Engineer: The target is the bacterial protease synthase and sporulation negative regulatory protein PAI 1.

Target sequence: MFVIKKLDTVNEIQKLARLAEVIWHEHFPGLISEEQINYMVAQFQSESAIRDQLENKGYTYFLGYTDDELIGYCGVCPEKDTKRLFLSKLYIRKDQRGHGYARQLFNQAIALARTMNMQAIYLTCNKFNEHSLAVYDQMGFRTIDAVQTEIGEGFIMDDYIMQYDL

Starting binder: GEDRFFMSLFGIEEFLELRERKIRRAGSERERRLLELEYETAASWYEKALAYFEARVSGSEEARRRFAAARRRFDRASAALKEFKARQ

Predicted complex (target, then binder):
Amino acid sequence: MFVIKKLDTVNEIQKLARLAEVIWHEHFPGLISEEQINYMVAQFQSESAIRDQLENKGYTYFLGYTDDELIGYCGVCPEKDTKRLFLSKLYIRKDQRGHGYARQLFNQAIALARTMNMQAIYLTCNKFNEHSLAVYDQMGFRTIDAVQTEIGEGFIMDDYIMQYDL
Amino acid sequence: GEDRFFMSLFGIEEFLELRERKIRRAGSERERRLLELEYETAASWYEKALAYFEARVSGSEEARRRFAAARRRFDRASAALKEFKARQ
Repeated sequence: MFVIKKLDTVNEIQKLARLAEVIWHEHFPGLISEEQINYMVAQFQSESAIRDQLENKGYTYFLGYTDDELIGYCGVCPEKDTKRLFLSKLYIRKDQRGHGYARQLFNQAIALARTMNMQAIYLTCNKFNEHSLAVYDQMGFRTIDAVQTEIGEGFIMDDYIMQYDL
Repeated sequence: GEDRFFMSLFGIEEFLELRERKIRRAGSERERRLLELEYETAASWYEKALAYFEARVSGSEEARRRFAAARRRFDRASAALKEFKARQ
């Protein structure tokens, strides 16, 4: 049975950090070095990074469990200026996909957005990630913009902004 | 933010796999050529992103050379795709 819980304990932060570490080490071996994987995990997905998001950046995480095992999550944060909830992360472990779990996690984000009186939920997705774009389209998101963001050394992120109106 | 760049890398490999299947199933030569150009553009973007990561983290001269090469490959692919789309 799939059970969703809002992250609110140190033990849960530790579980999320471990899942993120596993995901990186399963997804990127042979693509980037072990040292580089460890750097990225420490910087963006570690216990301290998650704690900083919760304490200082307004994040809420919903954790998805099957049989006491954390297998998916979503992370969101409100954007007051536009009255939108930013869907920063939505992940289901690869062997657990195809069961509607991503939709169930997203339904928690919808409920939160309504409680906070937000007008929409939005996300960014790289334009080359057609699989994820199709998944988000099936979930009810529509593309509303395209943006380019330079992140240094001439590297440009080329993303669509996708939005779900409430 | 940095989260967006970080998370964007998780979808590209799946996209390339799906694109390969679509190319095999293309119903016309124009459709096949479009999908091939999109594949090459995405593949070269992915290589560019991975080399950028490695260069930023390690400072490796090899990663910098990979980044420069992948950037040139991406620029060529992106231009070819734009030109192909414009010929309608």

All structures and outcomes here are computed predictions, not experimental measurements.

How does the binder fare with E38N and K48Y?

Analyst: This mutant outperforms the start in silico and becomes the parent sequence. The start has no reliable binding geometry for comparison, but Tyr48 now rests against target Phe155, while Asn38 makes no lasting contact. Aromatic packing plausibly helps, though neither mutation is tested alone.

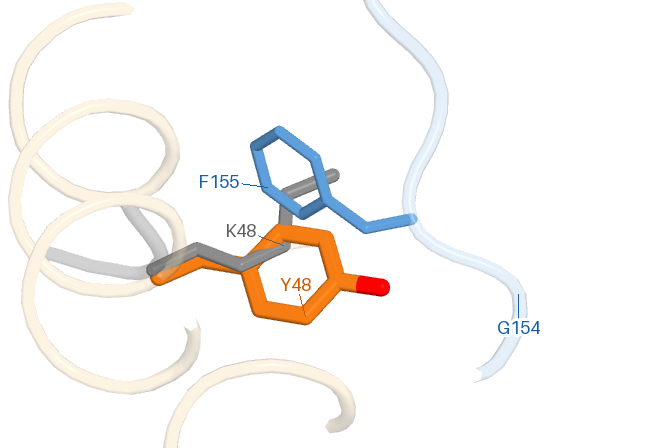
K48Y near target Gly154 and Phe155, with the old side chain gray, the new one orange and target residues blue. In every panel, a dashed line is a polar contact in that particular model; the text follows the consensus of the predictions, so the two can differ.

Engineer: What about adding S8H, F15D and W45Y?

Analyst: The mutant outperforms by a wide margin, and all three carry forward. Where Ser8 only grazed the target, His8 hydrogen-bonds to its Asn126 and Asp159. Asp15 trades phenylalanine's packing for hydrogen bonds to the target backbone at Glu130 and His131, while Tyr45 keeps tryptophan's partners. The new polar bonds are a likely explanation.

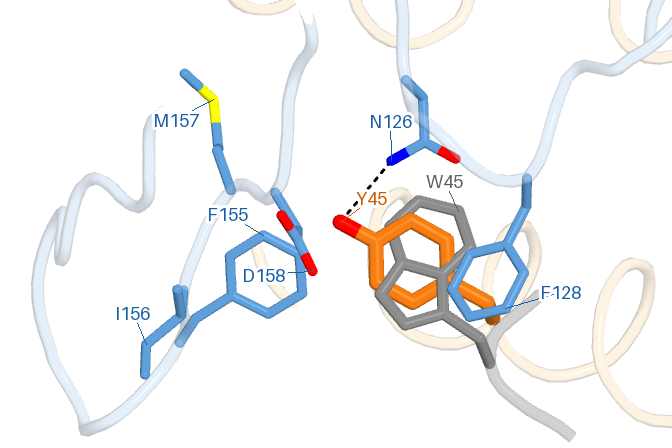
W45Y beside target Asn126, Phe128 and Phe155.

Engineer: And Y46F, L50N and R71E?

Analyst: That underperforms the parent sequence. Without its hydroxyl, residue 46 cannot hydrogen-bond to the target backbone at Phe128 and Asn129. Asn50 loses leucine's contact with target Phe28, and Glu71 gives up a marginal one with target Glu153. Any of these could contribute.

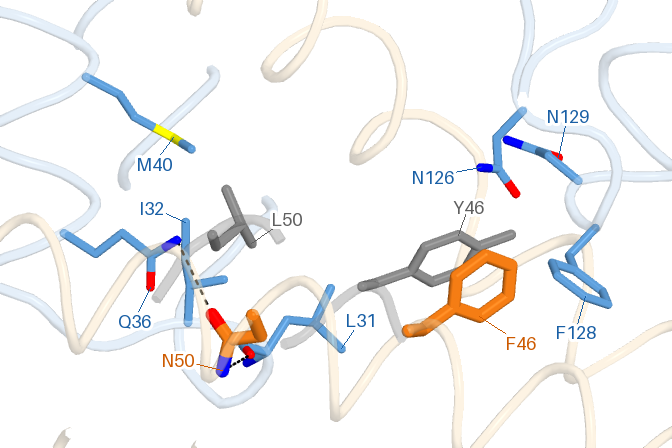
Y46F and L50N with target Ile32, Phe128 and Asn129.

Engineer: How do L18V and Y45H do?

Analyst: They underperform badly in silico. The shorter Val18 hardly reaches target His131, and His45 keeps target Phe128 but loses Asn126 and Phe155. Both smaller side chains seem to leave the interface underfilled.

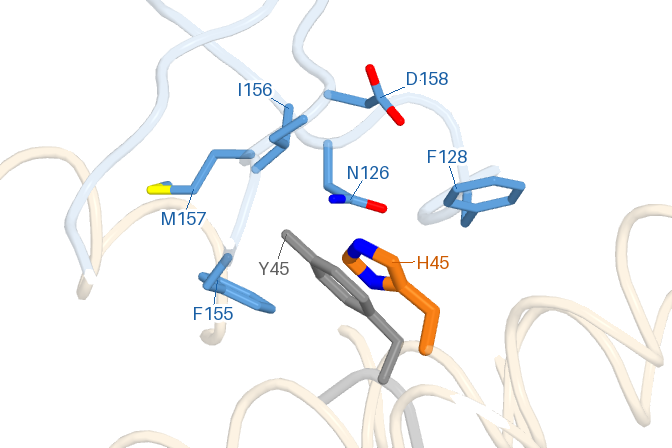
Y45H near target Asn126, Phe128 and Phe155.

Engineer: What happens with F5T and F53H?

Analyst: The pair underperforms. Thr5 still touches target Ile151 and Met157, but His53 exchanges contact with target Met40 and Phe44 for a backbone hydrogen bond to Gln36. That probably fails to repay the lost hydrophobic packing.

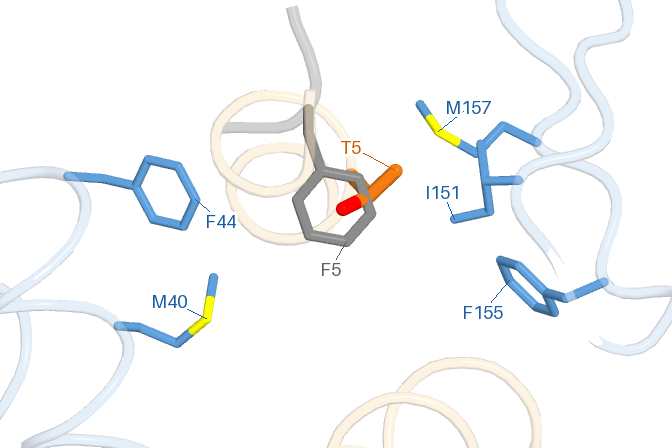
F5T with target Ile151, Phe155 and Met157.

Engineer: And F10R, R19Y and Y45F together?

Analyst: This mutant underperforms, and the binder shifts position. Arg10 loses the contact with target Tyr91 and the backbone hydrogen bond to Asn129. Neutral Tyr19 hydrogen-bonds to target Glu130 but cannot reproduce arginine's salt bridge. Phe45 keeps tyrosine's partners, making the other mutations likelier causes.

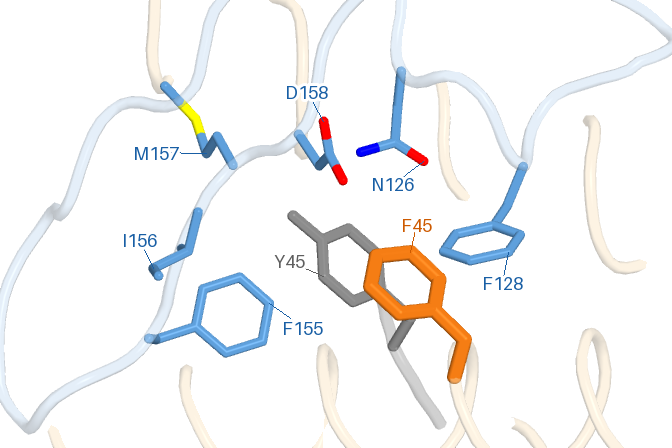
Y45F alongside target Asn126, Phe128 and Phe155.

Engineer: What do E14R and R66K change?

Analyst: The mutant roughly ties in silico, so the parent sequence stays. Arg14 gives up a salt bridge to target Arg97 and a hydrogen bond to His131, yet still leans on that histidine. Position 66 has no stable target contact either way. The lost bonds appear dispensable here.

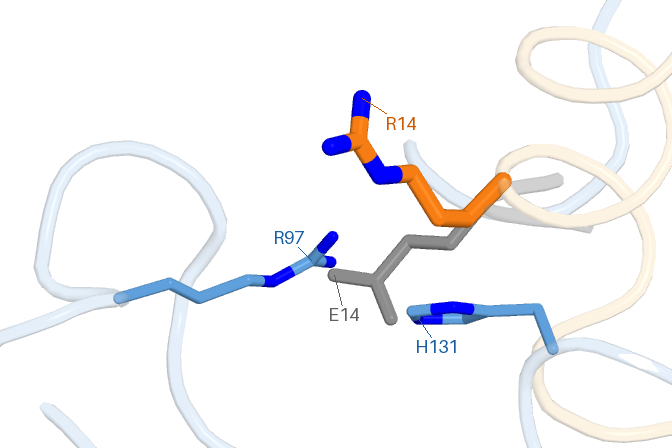
E14R near target Arg97 and His131.

Engineer: How about L18D with R25E?

Analyst: It underperforms heavily. Asp18 abandons leucine's contact with target His131, and binder Lys22 loses its salt bridge to target Glu130. Since residue 25 engages the target in neither version, losing the hydrophobic leucine is the likelier cause.

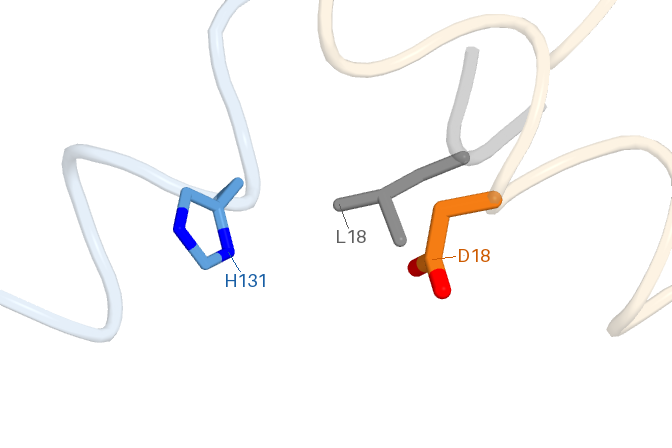
L18D beside target His131.

Engineer: What comes of G11K, E47D and A49L?

Analyst: They underperform by a long way. Lys11 meets target Ser132, Asp47 brushes target Leu31, and Leu49 retains alanine's partner, target Phe155. However, binder Phe10 loses its backbone bond to target Asn129, and binder Tyr46 its packing against target Phe128. Extra bulk at 11 or 49 may displace these neighbors.

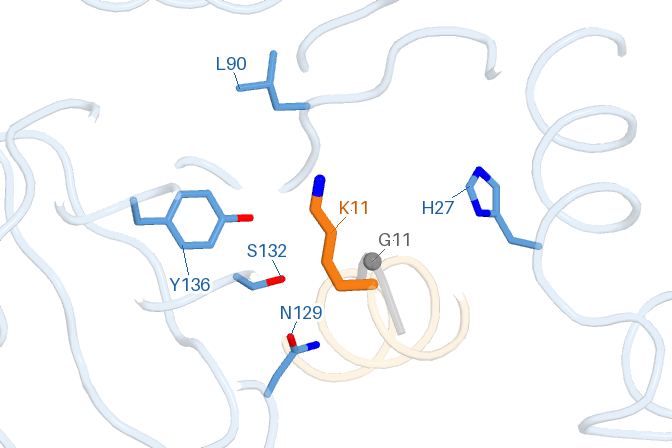
G11K with target His27, Asn129 and Ser132.

Engineer: And D15E, Y48L and L50A?

Analyst: In silico, the combination underperforms. Glu15 preserves the bonds to the target backbone but brings its negative charge close to target Glu130, suggesting repulsion. Leu48 still meets target Phe155, though without an aromatic ring, and Ala50 loses target Phe28. Their effects cannot be separated.

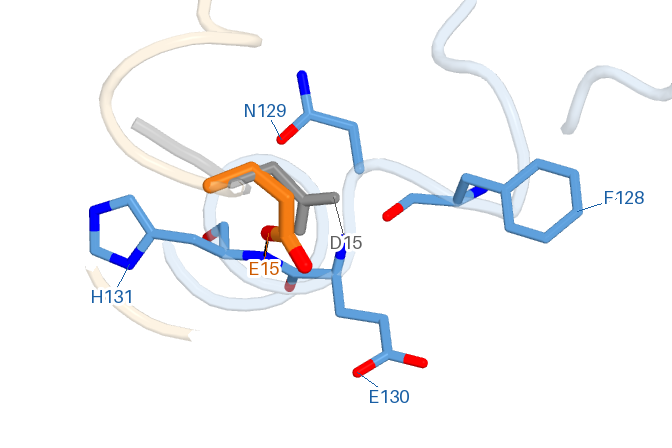
D15E near target Asn129, Glu130 and His131.

Engineer: What about F10M, Y45T and E47F?

Analyst: This set underperforms too. Phe47 gains hydrophobic contacts with target Phe28, Leu31 and Ile32 that glutamate lacked. Meanwhile, Met10 loses the backbone bond to target Asn129, and Thr45 no longer reaches target Asn126. The new packing apparently does not compensate.

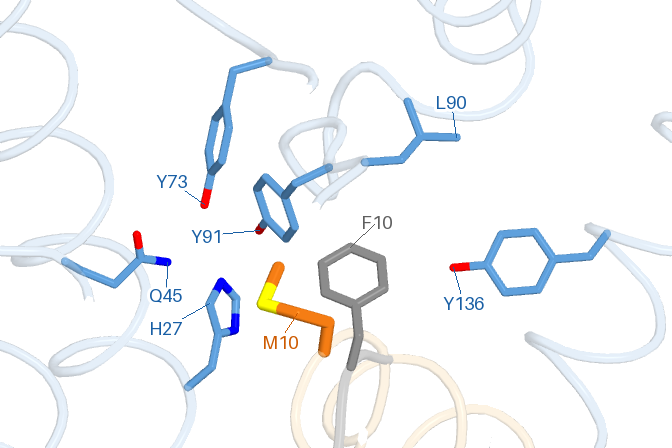
F10M among target His27, Leu90 and Tyr91.

Engineer: How do Y45L, Y52W and R71Y compare?

Analyst: They underperform the parent sequence. Leu45 loses target Asn126. Trp52 forfeits tyrosine's hydrogen bond to the backbone of target Ile151, along with contacts to Gly152, Glu153 and Phe155, so the larger ring may fit poorly. Tyr71 makes fuller contact with target Glu153 without rescuing the mutant.

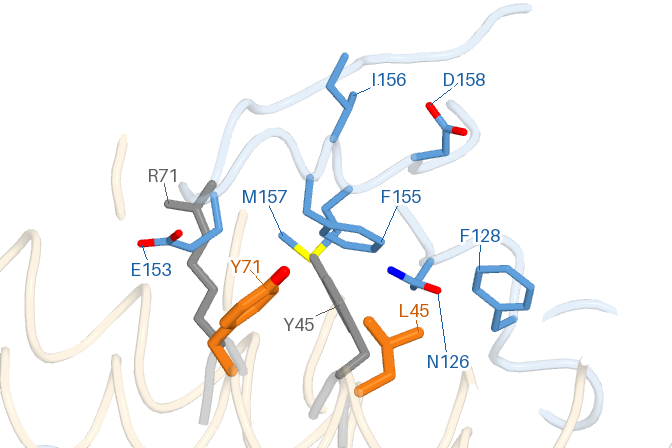
Y45L and R71Y with target Phe128, Glu153 and Phe155.

Engineer: And F5R, G11N and I12V?

Analyst: The result underperforms in silico. Asn11 adds hydrogen bonding to target His27, which glycine only skimmed, but Arg5 loses target Ile151 and Val12 loses target Leu31. Reduced nonpolar contact may outweigh the polar gain.

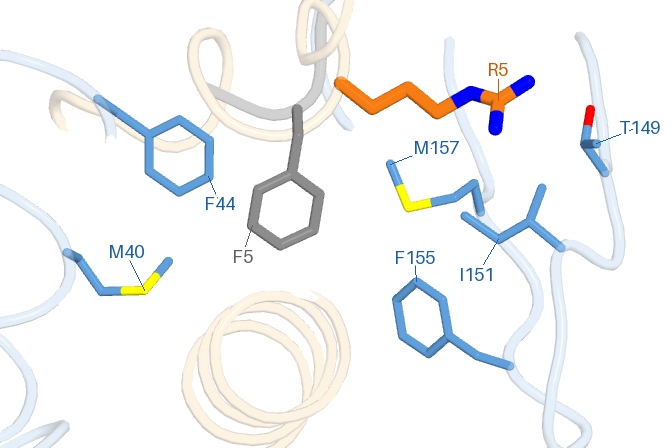
F5R near target Ile151, Phe155 and Met157.

Engineer: What happens with I12R and L50A?

Analyst: This mutant outperforms in silico and becomes the parent sequence. Arg12 keeps contact with target Leu31 and adds a hydrogen bond to the backbone of Pro29. Ala50 also touches target Leu31, in place of Phe28 and Ile32. Both positions leave target Phe28, and binder Phe10 now meets it. L50A appeared in a losing mutant earlier, so the benefit may come from arginine or from the pairing.

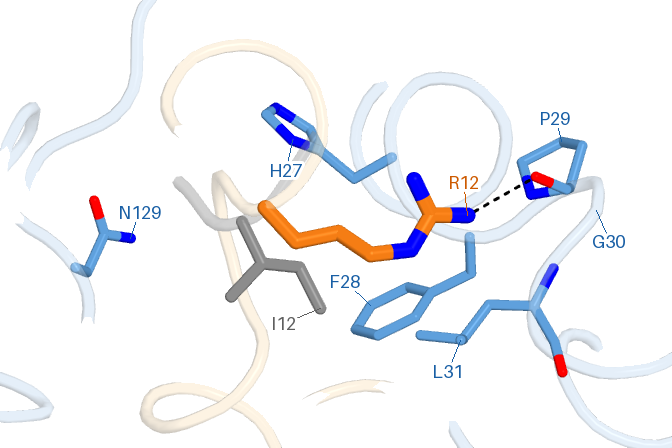
I12R beside target Phe28, Pro29 and Leu31.

Engineer: How about E14Y and F74I?

Analyst: They underperform sharply. Tyr14 stays against target His131 but loses the salt bridge to Arg97, while Ile74 loses phenylalanine's contact with target Phe128. Losing that bridge was tolerated earlier, which points toward position 74, although tyrosine's bulk could also matter.

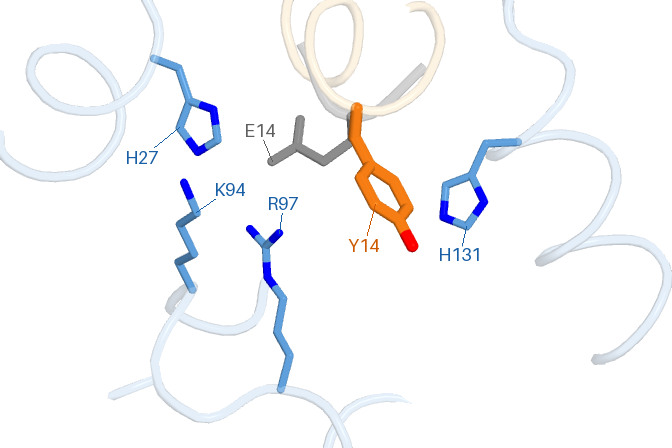
E14Y with target Lys94, Arg97 and His131.

Engineer: And E14R with D15E?

Analyst: That pair underperforms. Arg14 loses target Arg97 and scarcely reaches His131. Glu15 extends its backbone bonding to target Ser132, but binder His8 loses its backbone bond to target Asn126. E14R was tolerated in an earlier parent sequence, so the longer acid is the suspect, though its own contacts do not explain the decline.

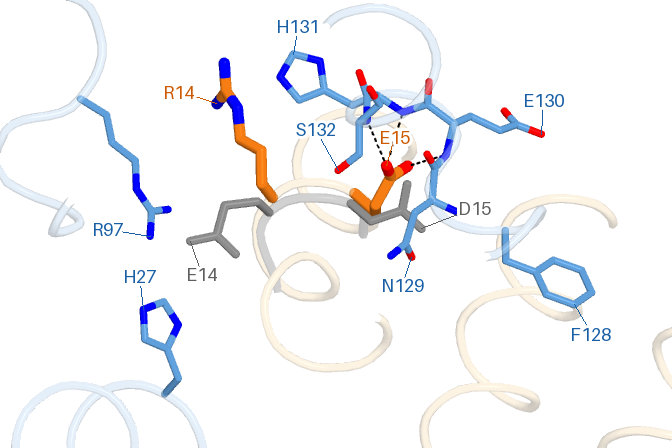
D15E and E14R near target Arg97, Glu130, His131 and Ser132.

Engineer: What do D3R and F10R do?

Analyst: They underperform severely in silico. Reversing the charge at 3 removes the salt bridge to target Lys89. Arg10 retains target His27 and Tyr91 but loses Ile23, Trp24, Phe28 and the backbone bond to Asn129. A charged side chain probably suits this largely aromatic pocket poorly.

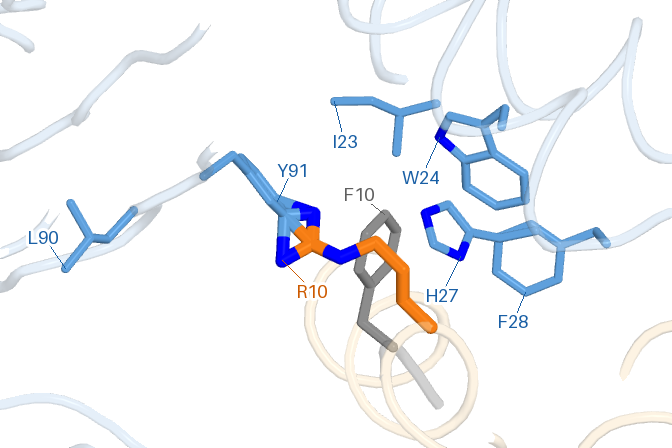
F10R among target Ile23, Trp24, His27, Phe28 and Tyr91.

Engineer: Which design is best overall?

Analyst: The one carrying S8H, I12R, F15D, E38N, W45Y, K48Y and L50A. It far outperforms the start in silico and has a confidently predicted interface.

Final binder: GEDRFFMHLFGREEDLELRERKIRRAGSERERRLLELNYETAASYYEYAAAYFEARVSGSEEARRRFAAARRRFDRASAALKEFKARQ

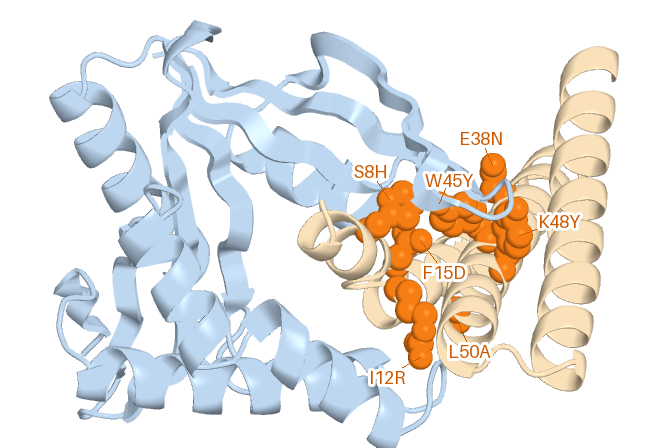
The final complex, with the target pale blue, the binder pale orange and side chains that differ from the start as orange spheres.

Engineer: What does this target want from a binder?

Analyst: The predictions favor aromatic packing: binder Phe10 in the pocket around target Trp24 and Tyr91, Phe5 near target Ile151, and Phe53 against target Met40. Binder Tyr45, Tyr48, Tyr52 and Phe74 together cover target Phe128 and Phe155, and hydrophobic Leu18 covers target His131.

They also favor well-placed polar groups: His8 bonding to target Asn126 and Asp159, and binder Arg12, Asp15 and Tyr52 bonding to the target backbone. Charges are complementary, with Asp3 facing target Lys89, and binder Arg19 and Lys22 facing target Glu130.

Because the mutations come in groups, single-position preferences remain inferences. On the binder, the predictions argue for keeping 11 and 49 small, and against arginine at 10, a longer acid at 15, a shorter side chain at 18, or replacing tyrosine at 45.